Interviewer: The target is a DUF6883 domain-containing protein from Chromatiaceae: MRLPNANRAAIRPEKITHYLLSDDHPAGRHKARFFRACGFSKAAWKQLEAALLQHAVEHPVYEEQSTPFGVSYAIDGPLPSPDGRAPSIRAIWFLESGQNAPQFVTAYPLKARRN

The starting antibody Fv, with heavy (H:) and light (L:) chains each numbered sequentially, is: VH: EVQLQQSGPELVQPGASVKISCKTSGYPFTELDIHWVKQSHGKSLEWIGGIIVEYAIASYKQSFKDKATLTVDKSSSTAYMELNSLTSEDSAVYYCATELGDYWGQGTLVTVSA VL: DILLTQSPAILSVSPGERVSFSCRASQSVGDFLHWFQQRINGSPRLLIEYANKLKSGIPSRFSGSGSGTDFTLTINSVESEDIADYYCQQSLFHPPTFGSGTKLEIK

Predicted structure:
């Protein structure tokens, strides 16, 4: 299964600049350490945005979860990064009931791949 | 400074359910992820699951998917964990914590069959 | 899941001694390794994040070192208030996992 309406997926800019790449966000600061180690930066934040949107299009849904307000989708796959690596990540998207554009929620690394 | 205040100890019978609360203060609740951790007597800490408060999206360690249910009430800034079908193996102290353990609740002792 | 092996299970030392706690990961976690203290009847307390970054309010006698798979927590001069269990935790890979713990006793 693929993310419903993946071509309409959206990321609020502050989810990248003030969460995934922020040193100050209580949850995001820990993720920011990972994404910066992969070569992403707040100055070029659109690189991470583009990578996450492409990841959502290219990889199947691993798991979906219904909630009273919509459906969350977990998408697992490699994320091509500026340092030349492609670490496996899980990205979480949320499609609110009655809406047609999945919204980005969060992303984090998965187990290291064997060589 | 985030503060997490958990509900008090629970003594329950096998087969029952319990719902533990975790009230937050000191930071906007919807900006937090709340995680739950089990500590059986004399044993290490085990991650149960976490909930993204903004969207009420829960994730669970596989071994807890049929045991625990995580929810939030944004109006009271409170996260909840319900444990169902309790057995003696569920007797433990349960903690809520913020992302990666920056802040912890005081713990809730659950005892199944006194 | 990433396994964290802590050794030894129990450390028994005199006040003022230097003590070291070992944590070994089943695969590299980079520097995404954190140390917690848990006193009797207390909640875990984050001492060191990211292998070697001392949290605000933690005494400077605590330090951390290591990267990848082998990590060490050190107390330069043990004090009686340091009696506790010590846990390592990795946060690089989902799910986060904790080590088995090392109990510090003062003789």
């Amino acid at each position: 299964m693929r993310l419903p309406n993946a071509n309409r997926a959206a990321i609020r800019p502050e989810k990248i600049t003030h969460y995934l790449l922020s040193d100050d966000h209580p949850a995001g600061r820990h993720k920011a350490r990972f994404f910066r180690a992969c070569g992403f930066s707040k100055a070029a934040w659109k690189q991470l945005e583009a990578a996450l949107l492409q990841h959502a299009v290219e990889h199947p849904v691993y798991e979906e979860q219904s909630t009273p307000f919509g459906v969350s989708y977990a998408i697992d796959g490699p994320l091509p990064s500026p340092d030349g690596r492609a670490p496996s990540i899980r990205a979480i998207w949320f499609l609110e009931s009655g809406q047609n554009a999945p919204q980005f929620v969060t992303a984090y690394p998965l187990k290291a791949r064997r060589n | 400074e985030v503060q997490l205040q958990q509900s008090g100890p629970e003594l329950v019978q096998p087969g029952a359910s319990v719902k533990i609360s975790c009230k937050t203060s000191g930071y906007p609740f919807t900006e937090l992820d709340i995680h739950w951790v089990k500590q059986s007597h004399g044993k290490s800490l085990e991650w149960i699951g976490g909930i993204i408060v903004e969207y009420a999206i829960a994730s669970y360690k596989q071994s807890f998917k049929d045991k625990a249910t995580l929810t939030v009430d944004k109006s009271s800034s409170t996260a909840y964990m319900e444990l169902n079908s309790l057995t003696s193996e569920d007797s433990a102290v349960y903690y809520c914590a913020t992302e990666l353990g920056d802040y912890w609740g005081q713990g809730t002792l659950v005892t199944v069959s006194a | 899941d990433i396994l964290l092996t802590q050794s030894p299970a129990i450390l028994s030392v005199s006040p003022g001694e230097r003590v070291s706690f070992s944590c070994r990961a089943s695969q590299s976690v980079g520097d995404f390794l954190h140390w917690f203290q848990q006193r009797i009847n207390g909640s875990p307390r984050l001492l060191i994040e990211y292998a070697n970054k001392l949290k605000s309010g933690i005494p400077s006698r605590f330090s951390g070192s290591g990267s990848g798979t082998d990590f060490t927590l050190t107390i330069n001069s043990v004090e009686s208030e340091d009696i506790a269990d010590y846990y390592c935790q990795q946060s690089l890979f989902h799910p986060p996992t904790f080590g088995s713990g090392t109990k510090l006793e003062i003789k």

Designer: All structures and outcomes here come from comparing computed models, not from measurement.

Interviewer: Does the mutant with A to P at position H:58, L to S at H:100 and F to Y at L:93 weaken or strengthen the association?

Designer: It is predicted to strengthen it, and becomes the incumbent, the design to build on. H:P58 keeps a backbone hydrogen bond to target Q65 and adds packing there. H:S100 trades contact with target H30 for a hydrogen bond to the P26 backbone, while L:Y93 lies along target P109, L110 and K111, gaining P109 and leaving A112. The three replacements share the credit.

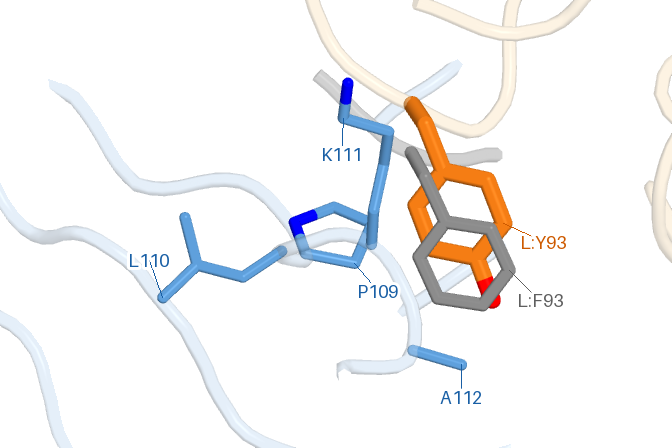
F to Y at L:93 beside target P109 to A112, with the old side chain gray, the new one orange and target residues blue. These views use one predicted model apiece and draw its polar contacts as dashes; the text counts only contacts that most of the models share.

Interviewer: How would S to T at position H:100, S to R at L:91 and H to Y at L:94 change the interaction?

Designer: It likely wouldn't change, by prediction, so the incumbent stays. H:T100 hydrogen-bonds to target R29 instead of P26. The light-chain replacements keep their target partners, H30 and Y108, suggesting some room for larger side chains.

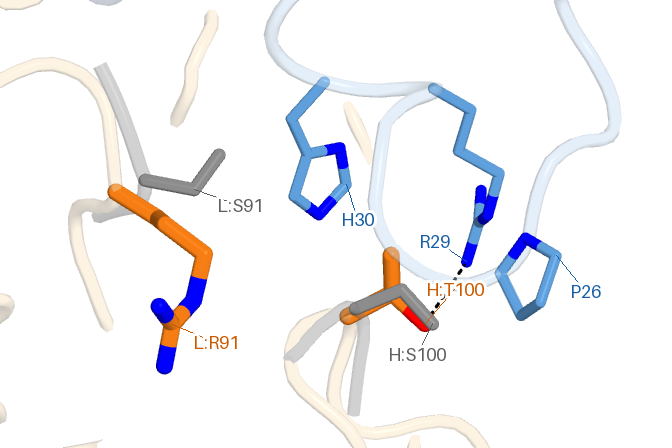
S to T at H:100 and S to R at L:91, with target P26, R29 and H30.

Interviewer: Briefly: L to Y at position H:32, I to S at H:52, Y to W at L:50, and binding?

Designer: Predicted binding is impaired. The small, polar H:S52 hardly reaches target V105, and L:W50 lacks tyrosine's hydrogen bond to target H30. Heavy-chain contacts with target H25 and P26 also thin out, and new bonds to H30 apparently don't compensate.

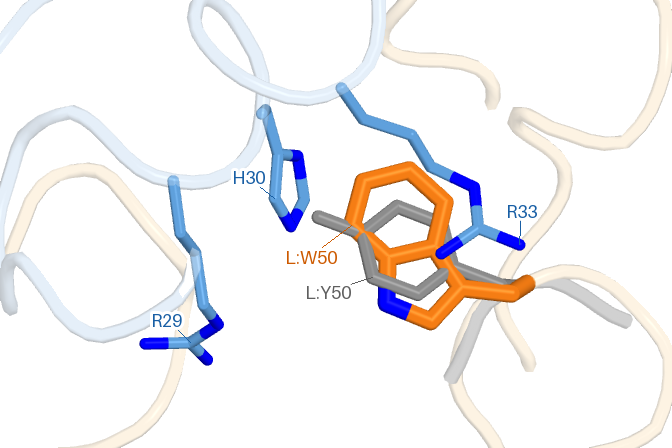
Y to W at L:50, with target R29, H30 and R33.

Interviewer: Does Y to D at position L:93, with H to M at L:94, bring stronger binding than the incumbent's?

Designer: No, modelled binding weakens greatly. L:M94 still meets target Y108, but L:D93 gives up target P109 and L110 while gaining a bond to the K111 backbone. That stretch probably prefers a broad ring to a short acid.

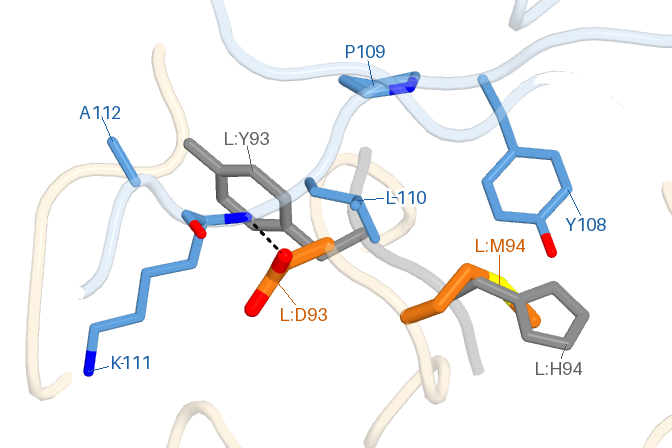
Y to D at L:93 and H to M at L:94, with target Y108 to A112.

Interviewer: Do L to I at position H:32 and L to F at L:92 weaken or strengthen the association?

Designer: They weaken it sharply in the prediction. H:I32 only grazes target P26, where leucine packed, and neighbouring H:E31 loses its bond to target H25. L:F92 keeps target F34 but loses P109. Both replacements remain hydrophobic, so shape may be the problem.

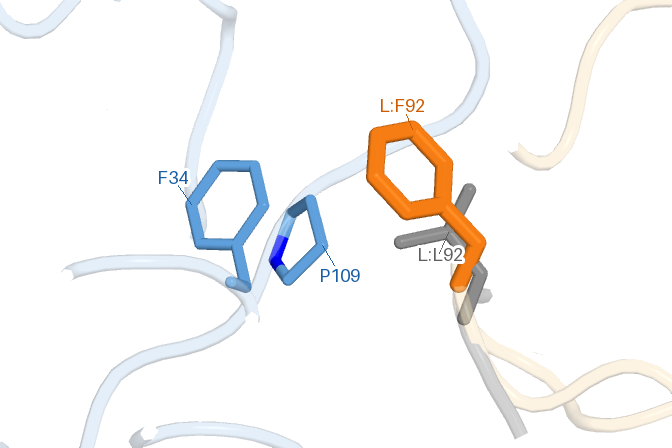
L to F at L:92, with target F34 and P109.

Interviewer: How would Y to V at position H:55, P to F at H:58 and F to Y at L:32 change the interaction?

Designer: They would be expected to weaken it greatly. H:V55 offers target F94 and V105 a smaller surface, and H:F58 loses proline's packing against target Q65. L:Y32 gains a bond to the target's F34 backbone but leaves H30. Reduced heavy-chain packing is one plausible cause.

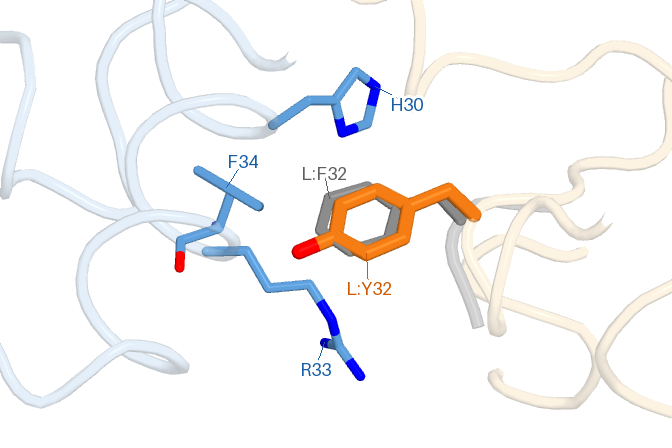
F to Y at L:32, with target H30, R33 and F34.

Interviewer: In short, what do E to W at position H:99 and Y to N at L:50 do for binding?

Designer: No effect is predicted. H:W99 forfeits a salt bridge to target K31, and L:N50 keeps target R33 but releases H30. L:E49 and L:S91 then hydrogen-bond to that histidine, which may offset the losses.

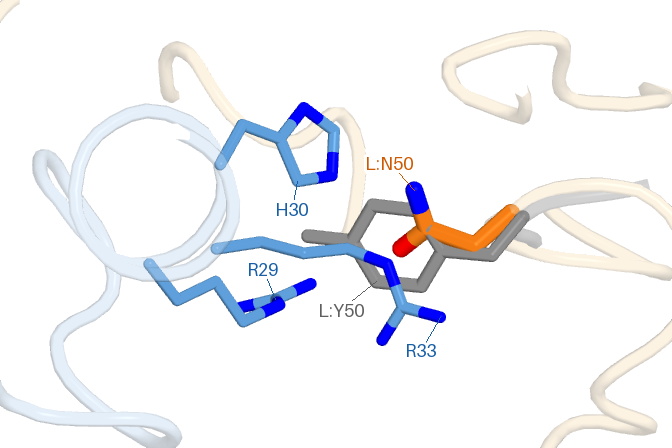
Y to N at L:50, with target R29, H30 and R33.

Interviewer: Do P to A at position H:58, G to A at H:101 and Y to S at L:93 give stronger binding than the incumbent's?

Designer: No, computed binding weakens. H:A58 loses the packing against target Q65, and L:S93 holds only target K111, giving up P109 and L110. Neither residue at H:101 makes a steady target contact, so the two smaller side chains are the likelier explanation.

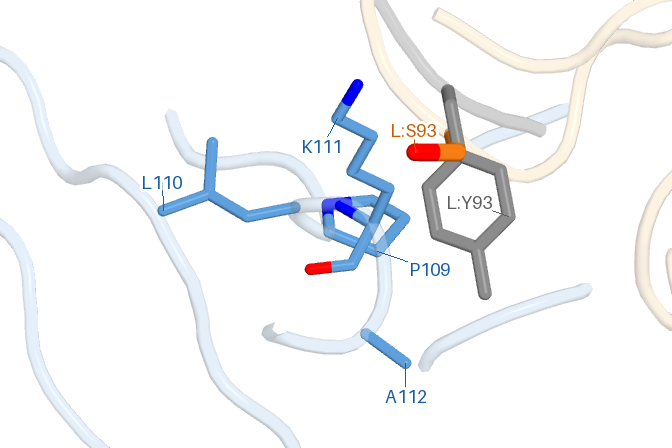
Y to S at L:93, with target P109 to A112.

Interviewer: Does the mutant with D to G at position H:33, I to T at H:52 and D to G at H:102 weaken or strengthen the association?

Designer: It weakens it greatly in the model. All three positions let go of the target: H:33 of A27, H:52 of V105, and H:102 of its salt bridge with R29. Two new glycines might also loosen the loops.

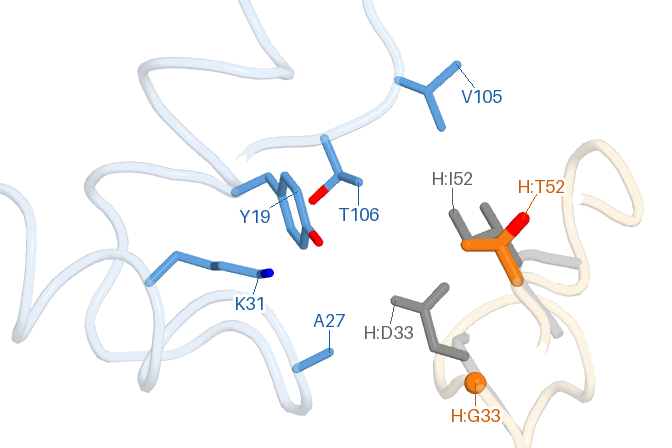
D to G at H:33 and I to T at H:52, with target residues including A27, K31 and V105.

Interviewer: How would I to V at position H:52 and S to D at H:100 change the interaction?

Designer: No real change is expected. Unlike serine or threonine, H:V52 preserves the hydrophobic contact with target V105. H:D100 adds a salt bridge to target R29 without net benefit, perhaps because H:D102 and L:E49 already pair with that arginine.

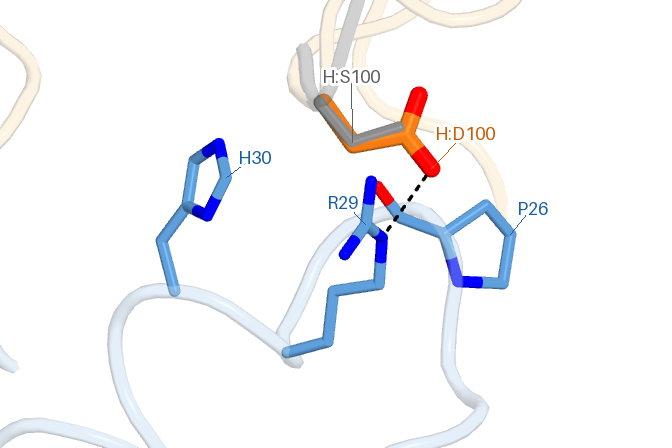
S to D at H:100, with target P26, R29 and H30.

Interviewer: Briefly: I to S at position H:57, H to L at L:34, and binding?

Designer: It is predicted to suffer badly. H:S57 hydrogen-bonds to target S72 but abandons the hydrophobic F94 and V105, and neighbouring H:P58 loses target Q65. L:L34 no longer reaches target H30. Two separate patches are disturbed, and either could be responsible.

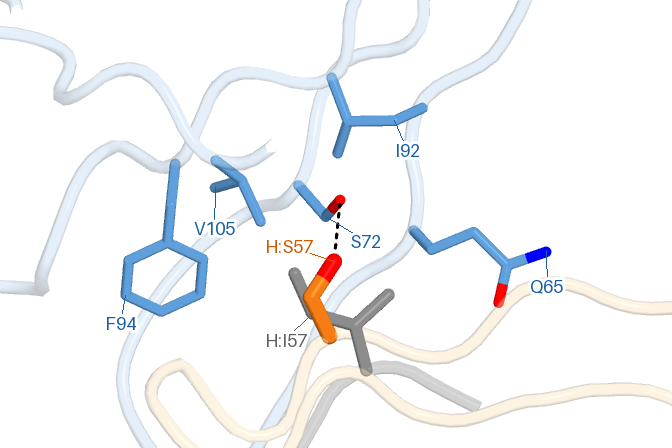
I to S at H:57, with target Q65, S72, I92, F94 and V105.

Interviewer: Do I to V at position H:52, D to I at L:31 and E to Y at L:49 bring stronger binding than the incumbent's?

Designer: No, predicted binding is far weaker, and the binder's placement is too uncertain to read contacts from. In the incumbent, L:D31 and L:E49 form salt bridges with target R33 and R29. Since H:V52 is tolerated in another mutant, removing those acids is the likelier cause.

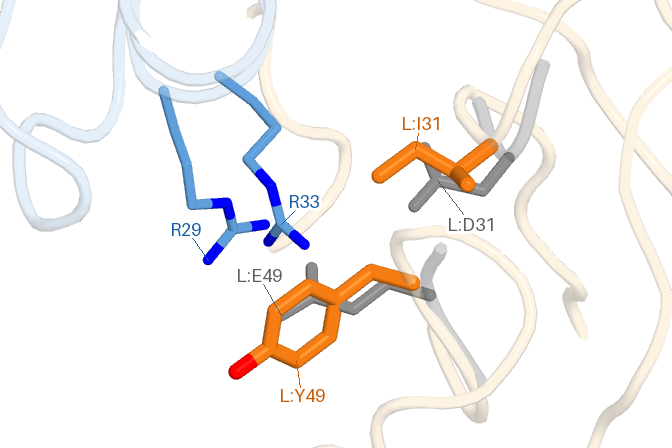
E to Y at L:49 and D to I at L:31, with target R29 and R33.

Interviewer: Do E to D at position H:31 and L to E at L:92 weaken or strengthen the association?

Designer: They weaken the modelled association severely. The shorter H:D31 loses the hydrogen bond to target H25. L:E92 only brushes target F34 and P109, and L:Y93 slips off P109 too. A charge seems poorly suited to this nonpolar patch.

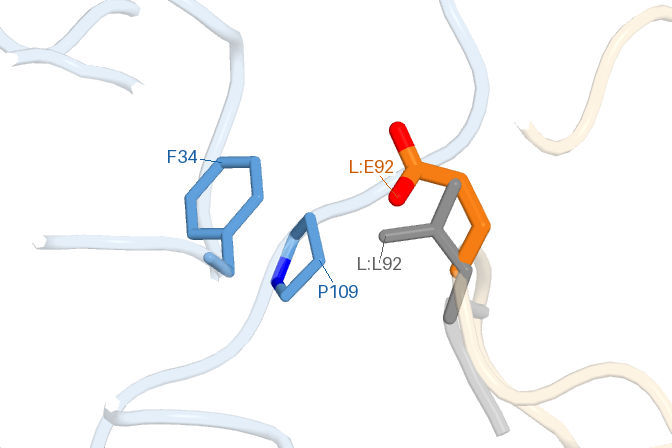
L to E at L:92, with target F34 and P109.

Interviewer: How would D to Y at position L:31, E to W at L:49 and Y to R at L:93 change the interaction?

Designer: They would weaken it greatly, by prediction. The aromatics cannot replace the salt bridges to target R33 and R29, and L:R93 leaves target P109 while sitting beside K111. Removing acids and adding a base probably works against this positively charged surface.

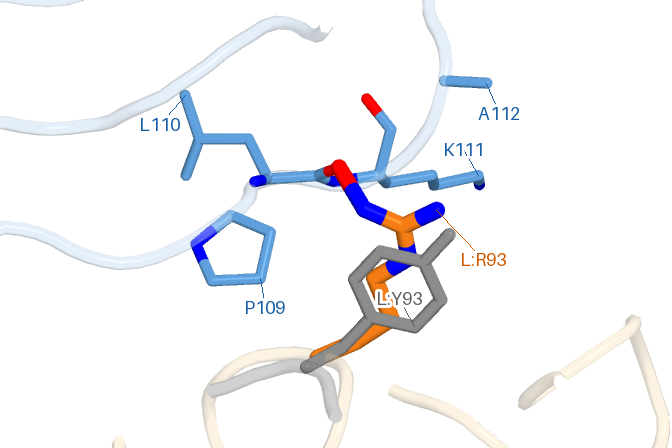
Y to R at L:93, with target P109 to A112.

Interviewer: In brief, how do Y to R at position H:27, E to F at H:31 and E to T at H:99 affect binding?

Designer: Computed binding is about the same. H:R27 and H:F31 both rest against target P26, while the hydrogen bond to target H25 and the salt bridge to K31 disappear. Both seem dispensable here, which cautions against blaming the H25 bond for other mutants' losses.

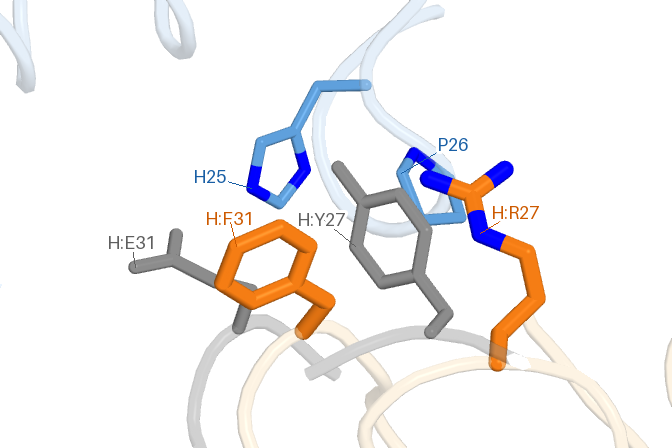
E to F at H:31 and Y to R at H:27, with target H25 and P26.

Interviewer: Do D to E at position H:33 and H to P at L:94 bring stronger binding than the incumbent's?

Designer: Yes, stronger binding is predicted, and this becomes the incumbent. Where aspartate touched target A27, H:E33, one carbon longer, reaches a salt bridge with target K31. L:P94 keeps the contact with target Y108 and may stiffen its loop. Either replacement could supply the gain.

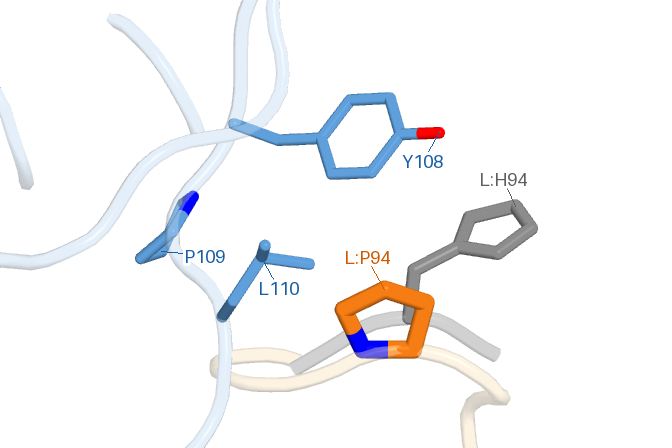
H to P at L:94, with target Y108, P109 and L110.

Interviewer: Do L to M at position L:92 and Y to F at L:93 weaken or strengthen the association?

Designer: They weaken it in the model. L:F93 keeps tyrosine's partners, whereas L:M92 holds target F34 but loses P109. That echoes phenylalanine at L:92 and suggests leucine fits best, though the missing hydroxyl at L:93 may also matter.

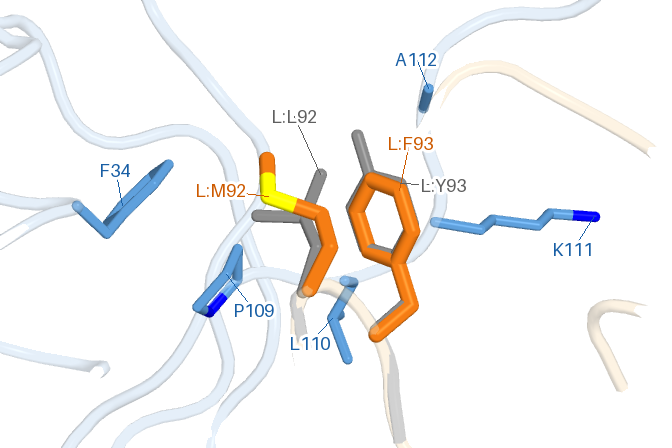
Y to F at L:93 and L to M at L:92, with target F34 and P109 to A112.

Interviewer: How would F to L at position L:32, N to D at L:52 and P to Y at L:96 change the interaction?

Designer: They would be expected to strengthen it, so all three are kept. L:L32 retains target H30 and R33 but leaves F34, while L:52 and L:96 make no steady target contact before or after. L:E49 and L:S91 take over hydrogen bonding to target H30 from L:Y50, and L:K53 no longer sits near target R33. Less charge repulsion may help, but the contacts don't settle the cause.

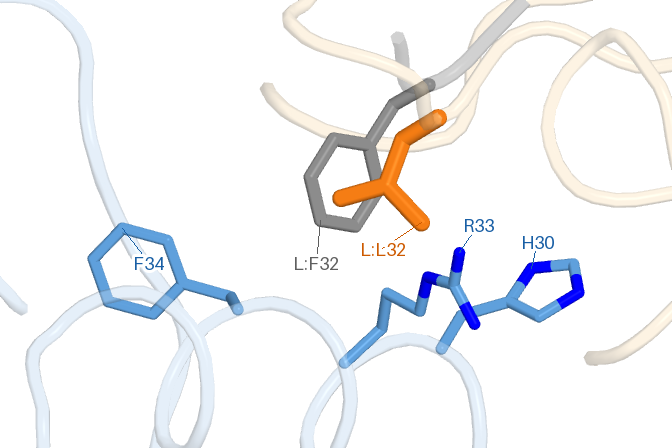
F to L at L:32, with target H30, R33 and F34.

Interviewer: Which design is best overall?

Designer: This last incumbent, predicted to bind far better than the start. It carries H:E33, H:P58, H:S100, L:L32, L:D52, L:Y93, L:P94 and L:Y96: VH: EVQLQQSGPELVQPGASVKISCKTSGYPFTELEIHWVKQSHGKSLEWIGGIIVEYAIPSYKQSFKDKATLTVDKSSSTAYMELNSLTSEDSAVYYCATESGDYWGQGTLVTVSA VL: DILLTQSPAILSVSPGERVSFSCRASQSVGDLLHWFQQRINGSPRLLIEYADKLKSGIPSRFSGSGSGTDFTLTINSVESEDIADYYCQQSLYPPYTFGSGTKLEIK

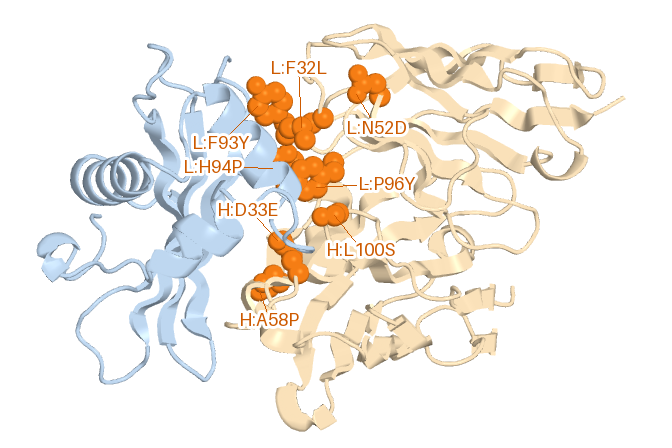
The final complex, with the target pale blue, the binder pale orange and side chains that differ from the start as orange spheres.

Interviewer: What does this target want from a binder?

Designer: The replacements come in groups, so individual preferences are inferred. The predictions favor acids facing the target's basic residues: L:D31 for R33, L:E49 and H:D102 for R29, and H:E33 for K31. H:E54 pairs with target R12 and K15, though no mutant varies it.

They also favor closely fitted nonpolar side chains. H:I52, H:Y55 and H:I57 cover the target's F94 and V105 patch, with H:P58 beside target Q65. Leucine at L:92 spans target F34 and P109, tyrosine at L:93 follows target P109 to K111, and L:P94 meets target Y108. Target H30 takes both packing and hydrogen bonds, including from L:H34, although its partners can change.

H:27, H:31, H:99 and H:100 appear more forgiving. The predictions argue against stripping the acids that face the target's arginines, placing small polar residues at H:52 or H:57, replacing leucine at L:92, or giving up the ring at L:93.